The target is 30S ribosomal protein S17 from a Berkelbacteria bacterium, a component of the small ribosomal subunit. Its site here consists of a patch of beta strands and the C-terminal helix that follows them.

Target sequence: MTHKTKTGTVQRIDGPTARVRVDEERRHPLYEKQYPVSKSFVVHVPGAPEVSVGDTVLITETRPVSKRKRWALTQVLTRATLLEEIEEQ

Starting design, a 94-residue minibinder: DEEKQELLDEFTEATEAFIRAYLRYGGSKRLAREFAEAAVELRVVLVENDRSAEVIRETIEEIRERKEEVEERPSFKSMEELLEILRRFVRAFQ

A model of the two together, with the target as the first chain:
Amino acid sequence: MTHKTKTGTVQRIDGPTARVRVDEERRHPLYEKQYPVSKSFVVHVPGAPEVSVGDTVLITETRPVSKRKRWALTQVLTRATLLEEIEEQ
Amino acid sequence: DEEKQELLDEFTEATEAFIRAYLRYGGSKRLAREFAEAAVELRVVLVENDRSAEVIRETIEEIRERKEEVEERPSFKSMEELLEILRRFVRAFQ
């Protein structure tokens, strides 16, 4: 595995493209401290798996086949509907 | 790998099916949330490890077995057992 992955939440979906917000604690050897980082990524969404706003997803770095899409959605980790069901119980 | 991806999709579906059954039979909201988080953690570790297919298959079987237990006789013991299993697998890949 040579490609980076990130976990994030789907904020918006436009056809084959999604915007995914990734919240991380960044640990950098030069700074020697952790701090939260929040970024939005433009992500290619393949035809499957089906994805909805609010889903927790895994995005994987791809080789630059597209001008702006260097990330692809590879896993749906938790669906928004399940998270809603947990809260309603 | 295509086979591994199918297993990971199956893992997600098994996880969701278990959580829904657990909640339907009066399970704890807090433990359901903890399980969802543990499942995400394990899935990320499994994606990053090339030799994880057997663990994925075993985990799916454990989840499905415990789903049947919850549907027959609801208890949070099944959830606690699965949580320990998932967390043990995460540790095994560290």

All structures and outcomes below were computed, so statements about binding reflect how good the predicted interface looked and were never tested experimentally. Each variant was made from, and compared with, the best design up to that point, called the parent sequence.

## Variant 1: Q5R and R33E

Q5R with R33E was a probable impairment, and a large one. In the parent sequence, Q5 on helix 1 hydrogen-bonded to target Q75, and R33 on helix 2 formed a salt bridge with target E87. The variant could not be placed reliably on the target. Setting a glutamate opposite E87 plausibly turned attraction into repulsion, although Q5R may have contributed.

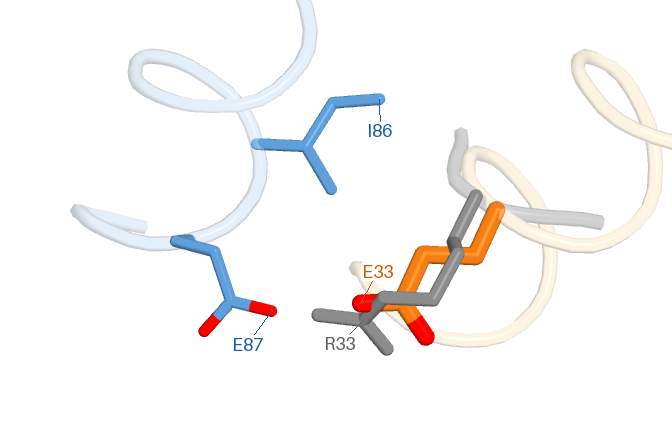
R33E near target I86 and E87, with the old side chain in gray, the new one in orange and target residues in blue. In every panel, a dashed line is a polar contact in that particular model; the description keeps to bonds found in a majority of the models.

## Variant 2: Q5E and L8M

Consider Q5E with L8M: predicted affinity fell far below that of the parent sequence. Binder Q5 had hydrogen-bonded to target Q75, which binder L8 only grazed. No dependable binding mode emerged, and those modest contacts did not explain so large a loss.

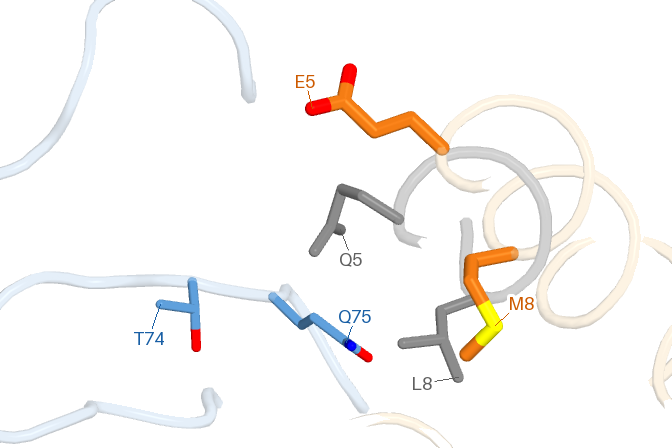
Q5E and L8M near target T74 and Q75.

## Variant 3: A32Q and V40M

For A32Q with V40M, binding was expected to be much weaker. Binder A32 had rested against target I86, and binder V40 against target L77. Both replacements were longer, so crowding at either hydrophobic contact could explain why no convincing complex formed.

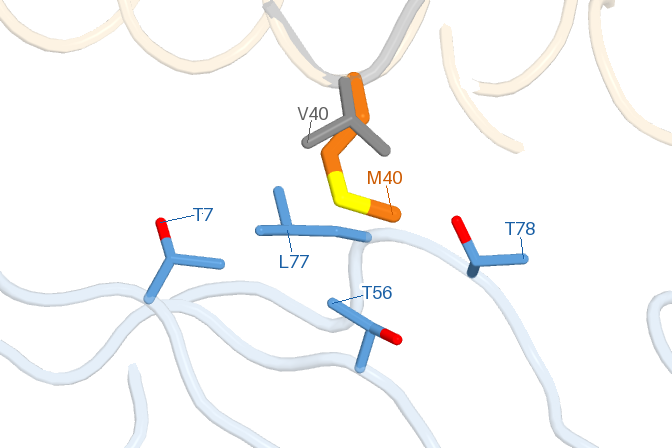
V40M overlaid on the parent's pose, near target T7, T56, L77 and T78.

## Variant 4: L23F and V47A

The L23F and V47A variant was predicted to be a far worse binder than the parent sequence. Binder L23 had packed against target I86 and Q89, and binder V47 against target Q75. The new placement was uncertain, but the ring may have fitted poorly, or alanine may have been too short to reach.

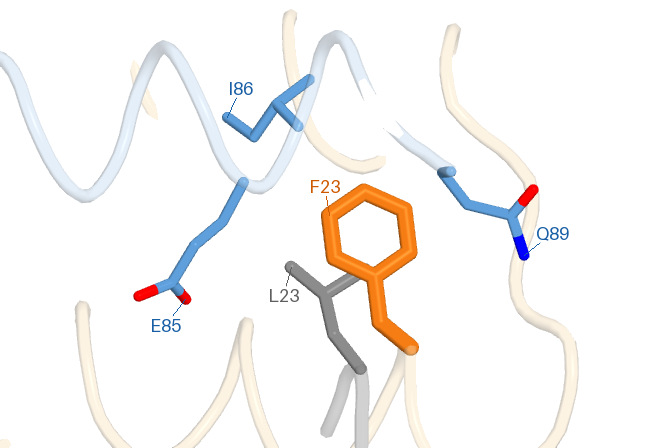
L23F near target E85, I86 and Q89.

## Variant 5: K29R and R43V

K29R with R43V was a probable improvement. Binder K29 had lain against target I86, E87 and Q89, hydrogen-bonding to the backbone of the last two, whereas R29 only brushed the end of that helix. Binder V43 gave up the arginine's hydrogen bond to the target V76 backbone but stayed against L77. Elsewhere, binder D9 gained a hydrogen bond to target Q75.

A compact hydrophobic residue may have suited L77 better than a flexible, charged one, but neither substitution was tested alone. Both were carried into the new parent sequence.

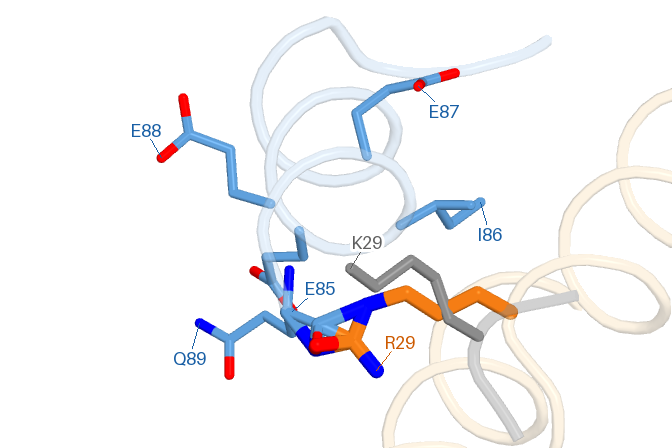
K29R near target E85 through Q89.

## Variant 6: R33I and V40W

With R33I and V40W, modelled affinity was sharply lowered, and no reliable pose was found. Isoleucine could not replace the salt bridge from binder R33 to target E87, and tryptophan was probably too bulky for the spot where binder V40 met target L77.

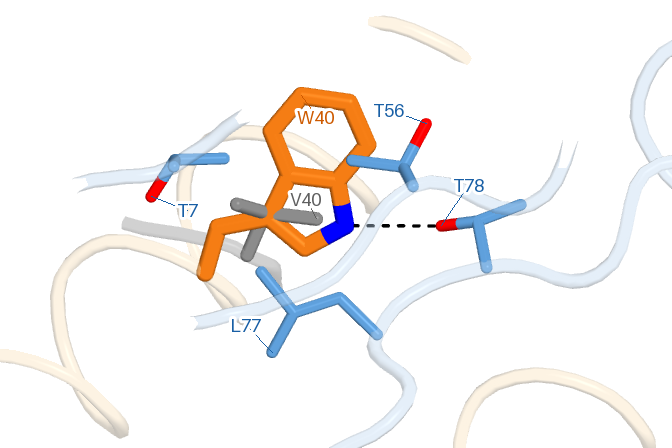
V40W near target T7, T56, L77 and T78.

## Variant 7: L23E and R33M

For L23E with R33M, expected binding was far weaker than the parent sequence's, with no trustworthy pose. One substitution put a charge where binder L23 had covered target I86, and the other removed the charge paired with target E87. Either mismatch could have been costly.

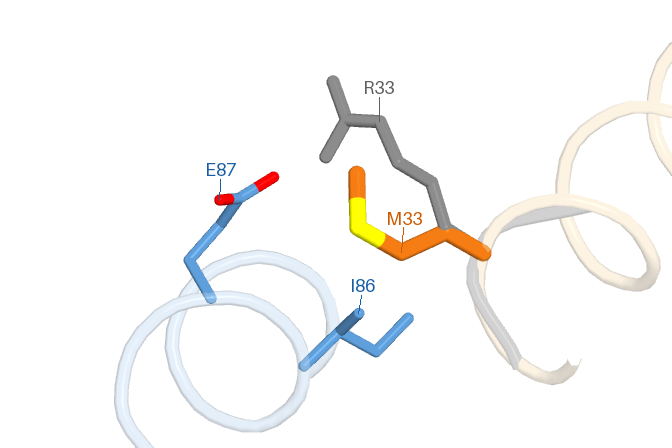
R33M overlaid on the parent's pose, near target I86 and E87.

## Variant 8: E2R

The E2R variant was predicted to be about as good a binder as the parent sequence. Neither residue at binder position 2 made lasting contact with the target, which probably explained why reversing the charge mattered little. Binder Q5 gained a hydrogen bond to the target T74 backbone and binder R29 settled against target E88, without evident benefit. E2R was not kept.

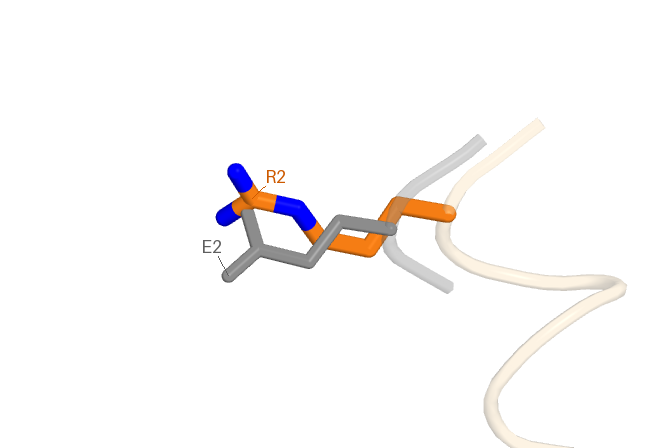
E2R, with no target residue close enough to be drawn.

## Variant 9: T12F and A36Y

T12F with A36Y was a probable severe impairment. Binder T12 had lightly touched target Q75, V76 and L77, as binder A36 had target T78 and I86. The variant had no well-defined pose. A light contact need not mean spare room, and these positions may have been too confined for aromatic rings.

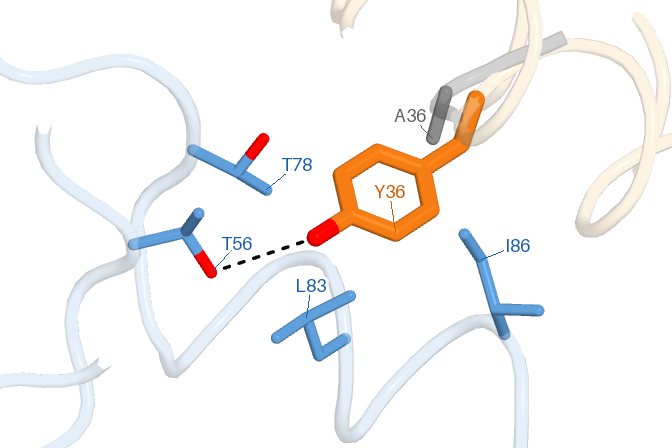
A36Y near target T56, T78, L83 and I86.

## Variant 10: T12Y and R29L

Consider T12Y with R29L: computed affinity dropped steeply, and the binder could not be positioned with confidence. Tyrosine again put a ring where binder T12 had skimmed the target strand, while leucine removed a positive charge near target E85 and E88. Crowding, lost electrostatic attraction or both could have been responsible.

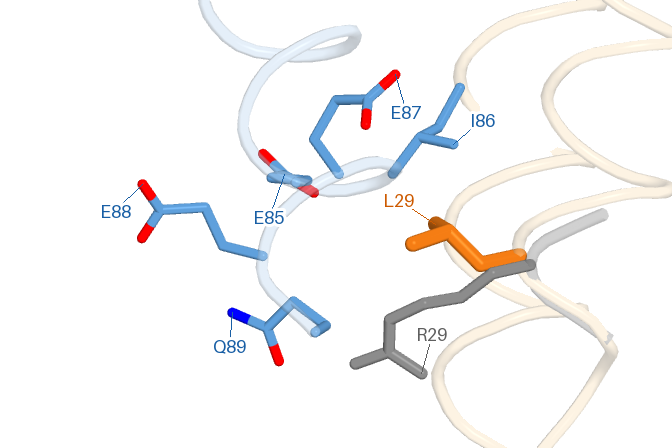
R29L overlaid on the parent's pose, near target E85 through Q89.

## Variant 11: R29L and A32I

Binding of the R29L and A32I variant was expected to be much weaker. Binder R29 had loosely touched the target's acidic tail, and binder A32 had sat against target I86. No credible complex was obtained. Extra hydrophobic surface may have been useless if a branched isoleucine could not fit in the alanine's place.

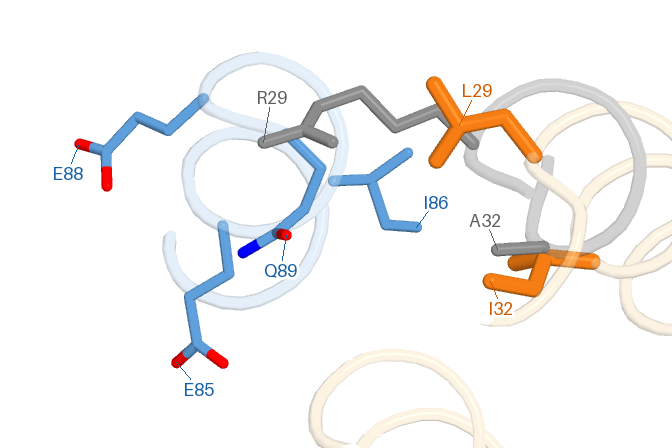
R29L and A32I near target E85, I86, E88 and Q89.

## Variant 12: E16K and L23V

E16K with L23V gave a far worse predicted binder, with no settled pose. Binder E16 had hydrogen-bonded to the backbone of target R79 and packed against R79 and L82. Lysine may have been repelled by that arginine, and valine may have fallen short of target I86, which binder L23 had reached.

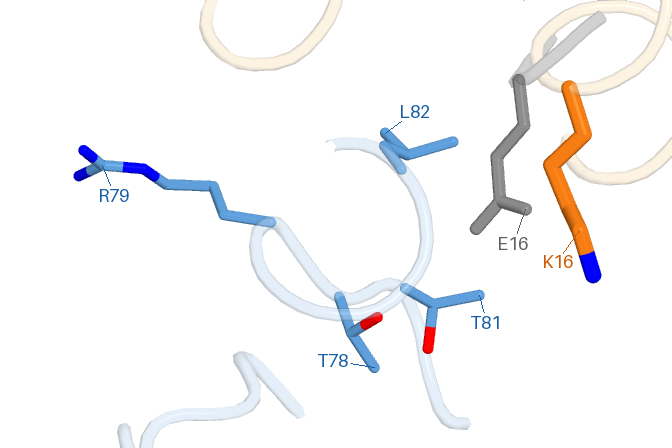
E16K near target T78, R79, T81 and L82.

## Variant 13: R20Q and L23F

R20Q with L23F was a probable major impairment. Binder R20 had made a salt bridge with target E85, hydrogen-bonded to T81 and packed against L82 and E85. The variant's placement was unreliable, but neutral glutamine could not keep the salt bridge, and phenylalanine may again have fitted poorly against target I86.

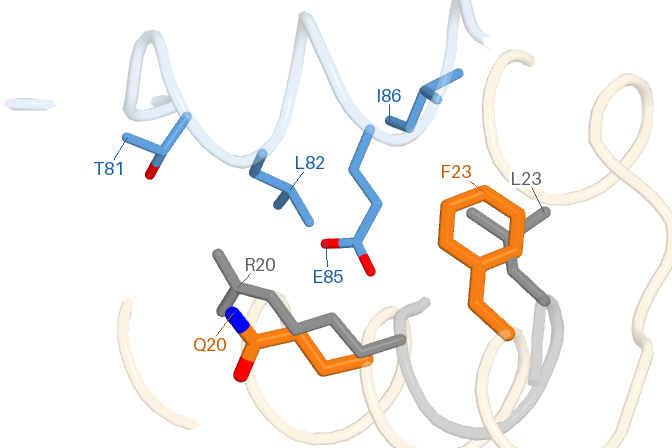
R20Q and L23F near target T81, L82, E85 and I86.

## Variant 14: R29K and E48P

With R29K and E48P, predicted affinity was essentially unchanged. Like the arginine, binder K29 only skimmed the target helix, while P48 lost the glutamate's contact with target T2. Binder Q5 gained a hydrogen bond to the target T74 backbone, and binder R33 replaced L23 against target I86.

Either positive residue seemed acceptable at position 29, hinting that R43V mattered more in variant 5. The parent sequence was retained.

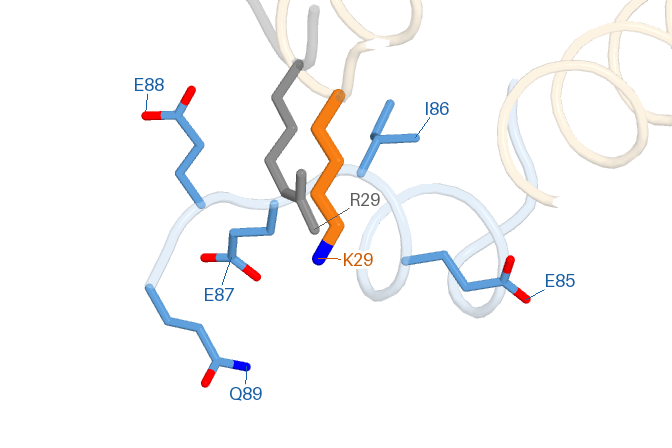
R29K near target E85 through Q89.

## Variant 15: R20K and R29E

For R20K with R29E, binding was expected to be weaker than the parent sequence's. Binder K20 still touched target L82 but lost the hydrogen bond to T81 and both the packing and salt bridge with E85. Binder E16 also stopped packing against target R79.

Binder E29 lay against target Q89 and hydrogen-bonded to its backbone, and binder T12 gained packing against target L77, but these gains apparently did not compensate. Position 20 may have needed arginine's reach and hydrogen-bonding geometry as well as its charge.

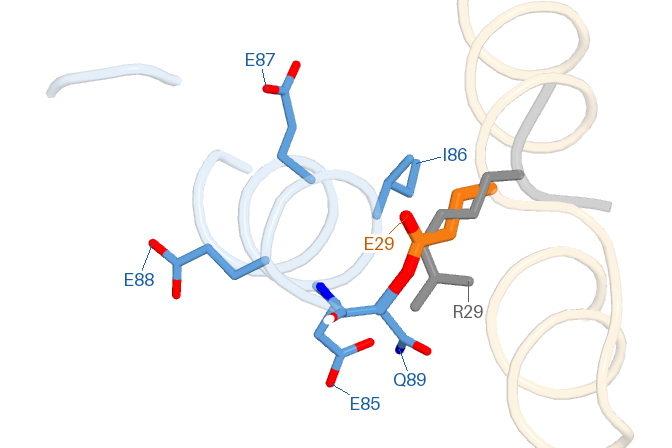
R29E near target E85 through Q89.

## Variant 16: D9S and E13D

The D9S and E13D variant was predicted to be a better binder. Binder S9 kept the hydrogen bond to target Q75, and position 13 had no stable contact before or after. The differences lay nearby: binder T12 packed against target L77 and binder E16 gained a salt bridge with target R79, while binder Q5 lost its hydrogen bond to Q75.

Shorter side chains may have let helix 1 seat more favorably against the target strand. Both substitutions joined the parent sequence.

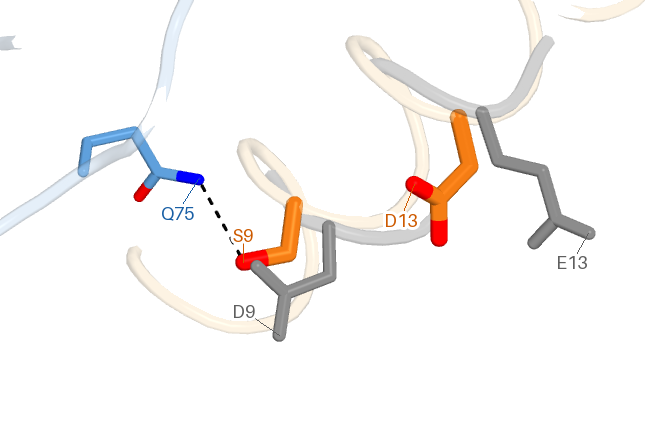
D9S and E13D with target Q75.

## Variant 17: E16K and I19E

E16K with I19E was a probable large impairment, leaving no believable pose. Lysine put a like charge where binder E16 had paired with target R79. Glutamate put a charge where binder I19 had nestled against target L82 and I86, and burying it there would likely have been expensive.

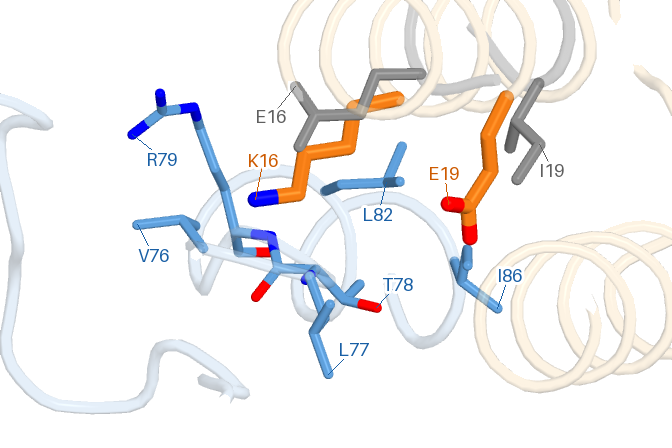
E16K and I19E overlaid on the parent's pose, near target V76 through R79, L82 and I86.

## Variant 18: A39H

Consider A39H: predicted affinity rose greatly over the parent sequence. Binder A39 had made no consistent contact, whereas H39 reached target L77 and packed against it. Binder Q5 also gained a backbone hydrogen bond to target Q75.

As the only substitution, A39H could take the credit, and it was carried forward. Its ring probably covered a part of L77 that alanine had been too short to reach.

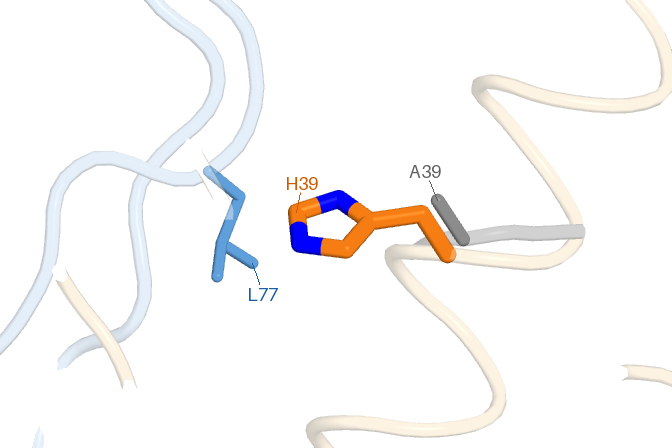
A39H near target L77.

## Variant 19: I19Y and A32F

For I19Y with A32F, expected binding was much weaker. Binder Y19 kept the isoleucine's contact with target L82 but lost I86, while binder F32 touched L82 in addition to I86. Binder E48 picked up target T5.

However, binder L23 and R20 lost their packing against target I86 and E85 respectively, and binder T12 lost a hydrogen bond to the target V76 backbone. The rings may have wedged their neighbors away from the target, and neither was kept.

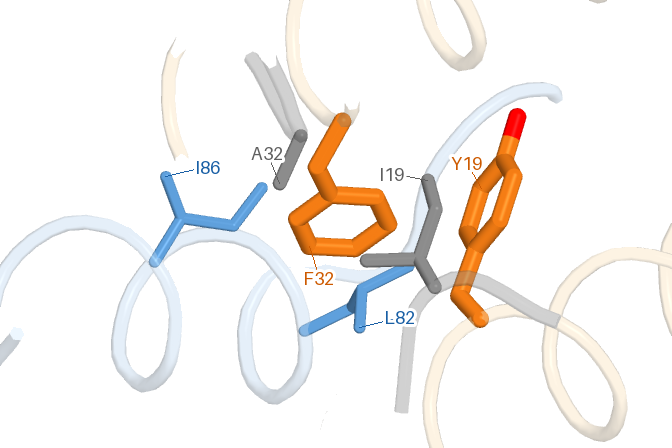
I19Y and A32F near target L82 and I86.

## The resulting design and its lessons

The best design carried D9S, E13D, K29R, A39H and R43V. It was predicted to bind far better than the starting design, and its interface was modelled with confidence.

Final sequence: DEEKQELLSEFTDATEAFIRAYLRYGGSRRLAREFAEAHVELVVVLVENDRSAEVIRETIEEIRERKEEVEERPSFKSMEELLEILRRFVRAFQ

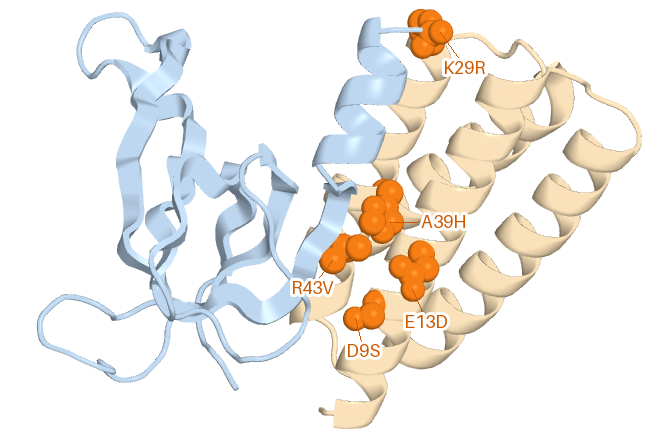
The whole final complex, with the target in pale blue, the binder in pale orange and side chains that differ from the start as orange spheres.

The predictions favored a binder that covered two hydrophobic patches. Target L77 was surrounded by binder T12, H39, V40 and V43, with T12 also hydrogen-bonding to the target V76 backbone, and nearby binder L8 and V47 met target Q75 and L58 respectively. On the target helix, L82 and I86 were covered by the binder's aliphatic I19 and L23 and its small A32.

Around these patches, the predictions favored complementary charge: acidic binder D13 and E16 for target R79, binder R20 for target E85, and binder R33 for target E87. Binder position 29 accepted lysine or arginine, positions 2 and 48 tolerated the changes tried, and the shorter S9 and D13 helped as a pair.

They disfavored variants that removed or reversed the charges at binder positions 16, 20 and 33, replaced I19 or L23, or added bulk at positions 12, 32, 36 and 40. Those substitutions all came in pairs, so individual blame remained uncertain. Added size was clearly favored only at position 39, where it extended the packing around target L77 from a spot that had not been in steady contact.